The target is a DUF2147 domain-containing protein from Betaproteobacteria.

Target sequence: MKKLLAAAAALMVSGVAFAQNATPVGLWKSIDEKSKVEKSLVRITETGGVISGKIEKLLDPAVKPDAVCDECSGELKGKPVVGLTIISGAKKNPDESAQWDGGTVLDPANGKTYKLRLRPSADNKKLEVRGYVGTPMIGRSQTWVRVE

Starting binder sequence: SRRRVLEELLRSFEFEPGMESRSLARLAERKMAEAERDMKEHEGDGELVAELRKRYDELKRTREMLKAAAAEEEAQ

All structures and effects described here are computed predictions, not measurements.

## Mutant 1

The starting design is the first incumbent, the design to beat. What happens when binder Glu20 goes to Tyr, Leu66 to Arg and Glu73 to Lys? Glu20 has no stable partner, Leu66 rests against target Val133, and Glu73 grazes target Lys112.

Result: The mutant is predicted to bind much worse and cannot be placed reliably. A charge beside Val133 may be costly, but no substitution is isolated.

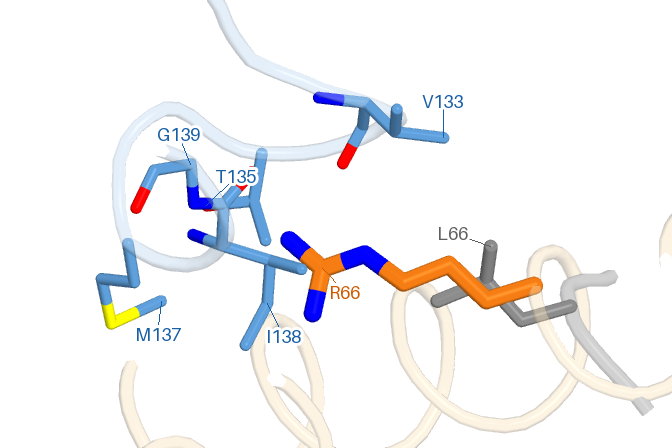
Leu66 to Arg, overlaid on the incumbent's pose near target Val133 and Ile138, with the old side chain gray, the new one orange and target residues blue. These views use one predicted model apiece and draw its polar contacts as dashes; the text follows the consensus of the predictions, so the two can differ.

## Mutant 2

How does the binder fare with Ser12 to Gln, Glu16 to His and Lys31 to Tyr? The old residues respectively hydrogen-bond to target Arg130, brush Arg140 and lie against Met137.

Result: The combination is predicted to be highly damaging. With no dependable structure, the cause stays open.

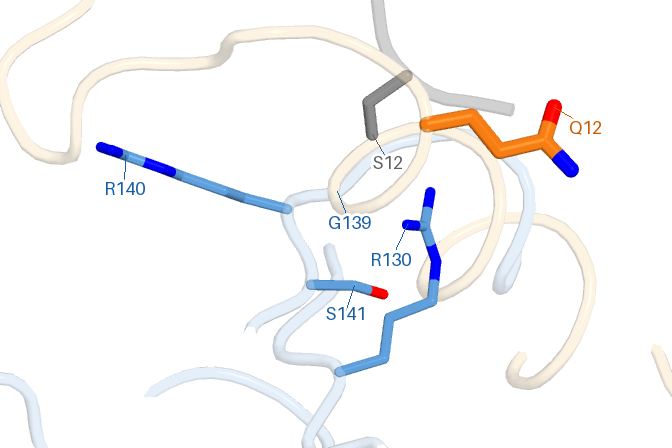
Ser12 to Gln, overlaid on the incumbent's pose near target Arg130 and Arg140.

## Mutant 3

What does binder Glu14 to Asp do alone? This loop glutamate only skims target Lys34.

Result: It is predicted to destabilize the complex greatly, leaving the binder's placement uncertain. So faint a contact does not explain the loss.

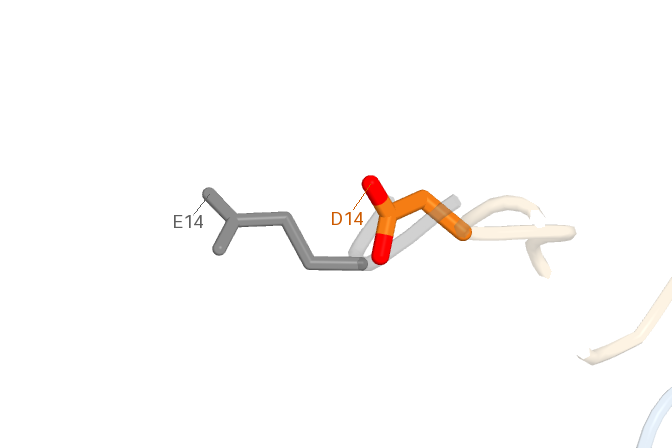
Glu14 to Asp, overlaid on the incumbent's pose, with no target residue close enough to draw.

## Mutant 4

What about Ala28 to Lys, where the binder's second helix meets target Ile138?

Result: The mutant comes out far behind in the prediction, without a credible binding mode. A larger side chain probably lacks room against this hydrophobic residue.

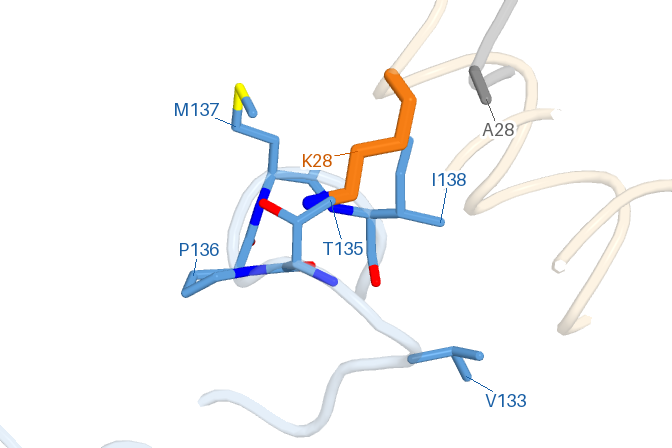
Ala28 to Lys, overlaid on the incumbent's pose near target Met137 and Ile138.

## Mutant 5

How do binder Ala28 to Ile, Arg55 to Val and Glu58 to Gln combine? Ala28 touches target Ile138, Arg55 and Glu58 touch Met137, and Glu58 hydrogen-bonds to Thr135.

Result: The mutant is predicted to bind worse, and its position is unresolved. Crowding at position 28 would fit again, though the other substitutions may contribute.

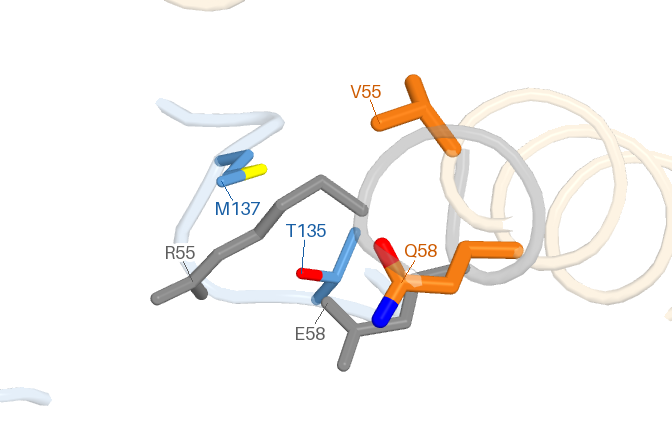
Glu58 to Gln and Arg55 to Val, with target Thr135 and Met137.

## Mutant 6

What is the effect of Glu16 to Asp, in the binder loop just within reach of target Arg140?

Result: The substitution is predicted to be very damaging, and no trustworthy complex emerges. The charge is unchanged, so reach or loop shape may matter.

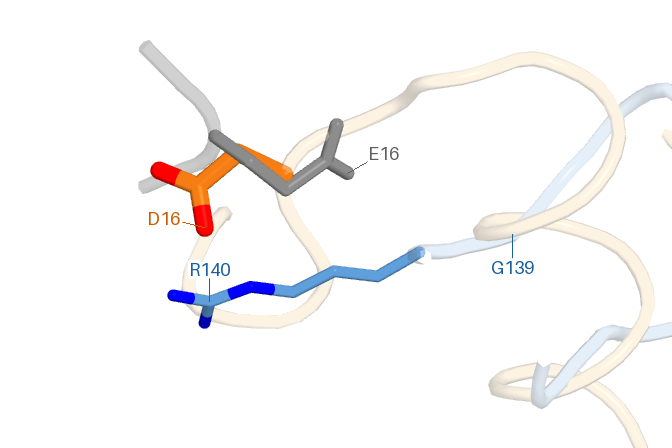
Glu16 to Asp, overlaid on the incumbent's pose near target Gly139 and Arg140.

## Mutant 7

What if binder Glu14 to Asp joins Leu59 to Val and Thr62 to Ser? Glu14 skims target Lys34, and Leu59 contacts Met137 and Ile138. Thr62 sits against Gly134 and Thr135, hydrogen-bonding to the latter's backbone.

Result: Much worse binding is predicted, with no settled arrangement. Smaller side chains may loosen the packing, but Asp14 alone already carries a large penalty.

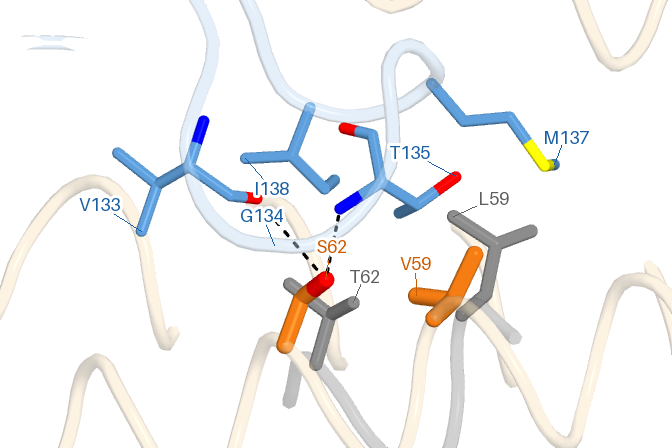
Thr62 to Ser and Leu59 to Val, with target Thr135, Met137 and Ile138.

## Mutant 8

What comes of binder Leu9 to Gln, Glu16 to Gln, Glu20 to Ser and Glu58 to Pro? Leu9 and Glu58 touch target Met137, Glu58 hydrogen-bonds to Thr135, Glu16 brushes Arg140, and Glu20 lacks a regular partner.

Result: The set is predicted to destabilize the complex severely, and the docking is unreliable. Proline within the third helix is one suspect among several.

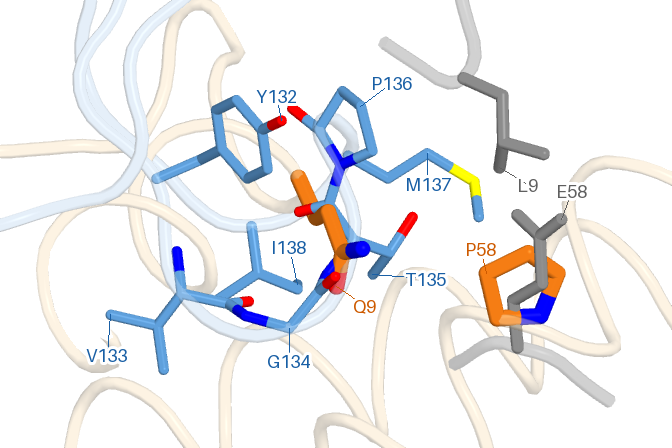
Leu9 to Gln and Glu58 to Pro, overlaid on the incumbent's pose near target Thr135 and Met137.

## Mutant 9

What does Arg55 to Ala do, where the binder's third helix lies against target Met137?

Result: It is predicted to be advantageous, and this mutant becomes the incumbent. Ala55 still touches Met137. The backbone of binder Gly18 gains a hydrogen bond to target Tyr114, while binder Met65 leaves target Val133. A small nonpolar side chain may let the binder settle more comfortably around the methionine.

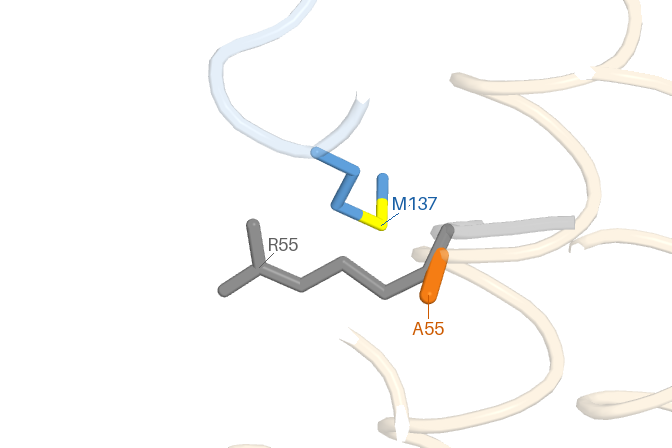
Arg55 to Ala, with target Met137.

## Mutant 10

How does the new incumbent respond to Glu20 to Phe, at a binder loop position with no lasting target contact?

Result: Predicted binding is far worse, with no well-defined pose. Direct contacts offer no explanation, but every replacement tried here removes a negative charge, which may be useful near target Lys112.

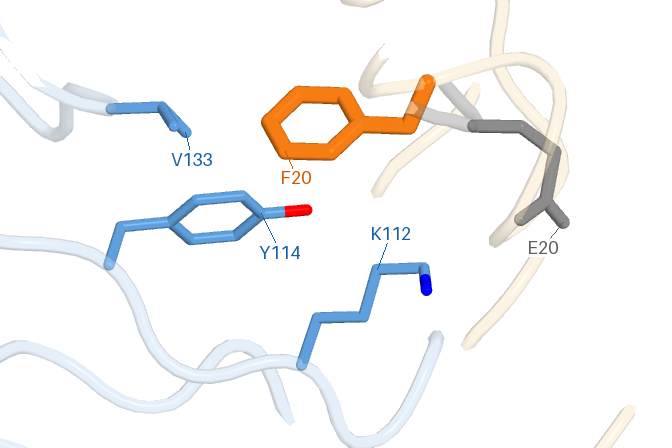
Glu20 to Phe, overlaid on the incumbent's pose near target Lys112 and Tyr114.

## Mutant 11

What follows from binder Leu10 to Pro, Pro17 to Ala, Met19 to Tyr and Glu58 to Ser? Leu10 and Glu58 contact target Met137, Glu58 hydrogen-bonds to Thr135, Pro17 leans on Arg140, and Met19 grazes Lys112.

Result: This mutant falls well behind in the prediction and cannot be positioned with confidence. Proline could distort the first helix, though blame cannot be assigned.

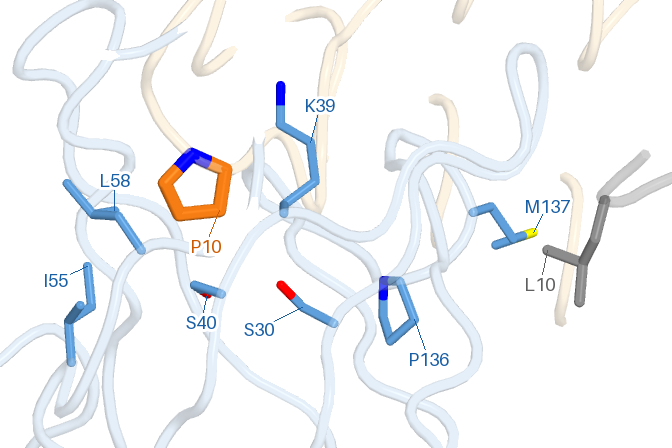
Leu10 to Pro, overlaid on the incumbent's pose near target Pro136 and Met137.

## Mutant 12

What about binder Arg11 to Tyr, Glu14 to Asp and Glu64 to Asp? Arg11 and Glu64 have no consistent partners, while Glu14 now lightly touches target Arg130, Gly139 and Arg140.

Result: The mutant is predicted to bind better and takes over as incumbent. Tyr11 hydrogen-bonds to target Arg117 and Glu128 and rests against the latter, and binder Leu10 gains contact with target Pro136. Neither aspartate holds a steady contact, so tyrosine is the plausible, unproven contributor. The earlier penalty for Asp14 appears to depend on context.

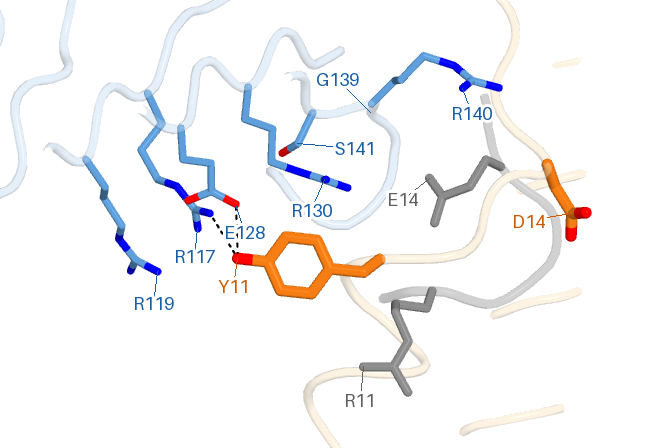
Arg11 to Tyr and Glu14 to Asp, with target Arg117, Glu128 and Arg130.

## Mutant 13

What does binder Leu10 to Lys do alone? The leucine contacts target Arg130, Pro136 and Met137, and its backbone hydrogen-bonds to Arg130.

Result: It is predicted to be tolerated, with little change, so the incumbent stays. Lys10 keeps only Met137, probably through its hydrocarbon stem. Binder Glu20 gains a salt bridge to target Lys112, while binder Tyr11 loses its hydrogen bond to target Glu128. Gains and losses may cancel.

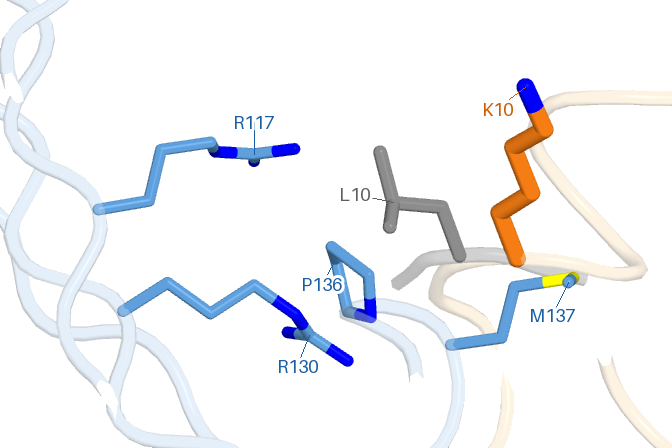
Leu10 to Lys, with target Arg130, Pro136 and Met137.

## Mutant 14

How do binder Phe13 to Trp, Leu24 to Met, Leu27 to Met and Glu58 to Ile fare? Phe13 skims target Glu33, Leu24 meets Val133, and Leu27 meets Ile138. Glu58 hydrogen-bonds to Thr135 and touches Met137.

Result: Together they are predicted to be strongly damaging, leaving no convincing complex. Altered packing or the loss of Glu58's hydrogen bond could be responsible.

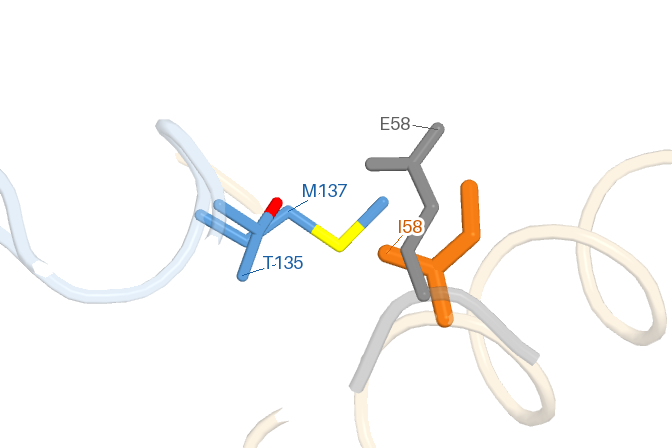
Glu58 to Ile, with target Thr135 and Met137.

## Mutant 15

What happens with Leu9 to Pro, in the binder's first helix? The leucine now makes only glancing contact with target Met137.

Result: A large destabilization is predicted, and the binding geometry is uncertain. The leucine may support the binder's own fold, which a helix-breaking proline would upset.

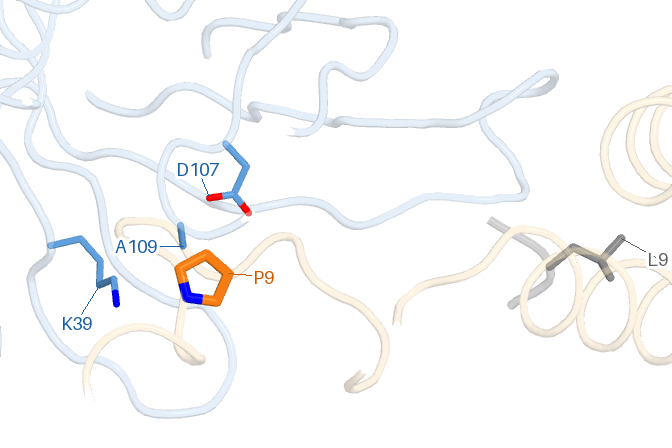
Leu9 to Pro, overlaid on the incumbent's pose, with target Lys39, Asp107 and Ala109.

## Mutant 16

What if binder Leu10 to Lys accompanies Phe15 to Met, Arg26 to Glu and Glu72 to Ala? Leu10 contacts target Arg130, Pro136 and Met137, with a backbone hydrogen bond to Arg130. Phe15 lies against target Tyr114, Ile138, Gly139 and Arg140. Arg26 and Glu72 have no stable target partners.

Result: The mutant comes out ahead in the prediction and becomes the incumbent. Met15 gives up Ile138, keeps the other contacts and adds a backbone-to-backbone hydrogen bond with Gly139. Lys10 retains only Met137, and Glu26 and Ala72 remain unengaged. Binder Glu20 again pairs with target Lys112, while binder Tyr11 loses its bond to target Glu128 and binder Lys31 leaves target Met137. Since Lys10 alone is neutral, flexible Met15 may help by letting the backbones approach, though it is not tested separately.

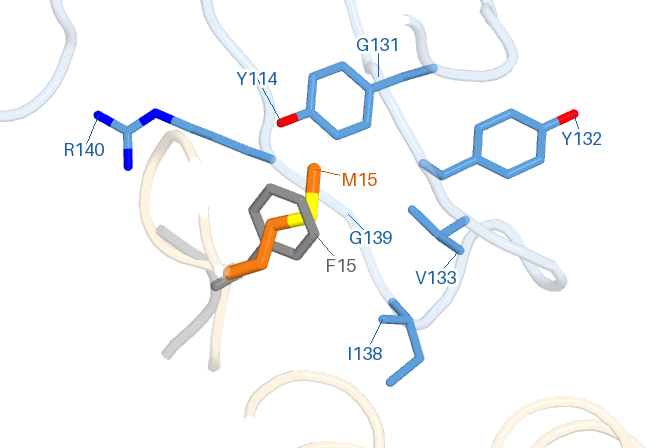
Phe15 to Met, with target Tyr114, Gly139 and Arg140.

## What the predictions favor

Mutant 16 is the best design overall, with a confidently modelled interface and far better predicted binding than the start. It carries Leu10 to Lys, Arg11 to Tyr, Glu14 to Asp, Phe15 to Met, Arg26 to Glu, Arg55 to Ala, Glu64 to Asp and Glu72 to Ala.

Final binder sequence: SRRRVLEELKYSFDMEPGMESRSLAELAERKMAEAERDMKEHEGDGELVAELRKAYDELKRTRDMLKAAAAAEEAQ

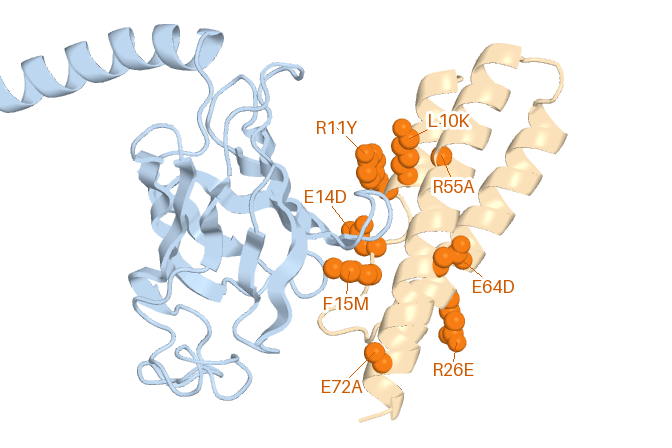
The final complex, with the target pale blue, the binder pale orange and side chains that differ from the start as orange spheres.

The predictions favor nonpolar packing around the target loop from Val133 to Ile138. Binder Leu24, Leu27, Ala28, Ala55, Leu59 and Leu66 supply it, helped by Lys10 and Lys31, with alanine preferred at 28 and 55. Binder Glu58 and Thr62 add hydrogen bonds to target Thr135.

The target's neighboring basic surface suits an acidic binder loop. In the final model, Asp14 pairs with target Arg130, Glu16 with Lys34 and Arg140, and Glu20 with Lys112. Binder Tyr11 hydrogen-bonds to target Arg117, and binder Met15 pairs its backbone with target Gly139.

The predictions argue against proline in the helices, bulk at position 28, and replacing Glu16 or Glu20. Keeping Glu58 also looks prudent, although its replacements appear only alongside other substitutions.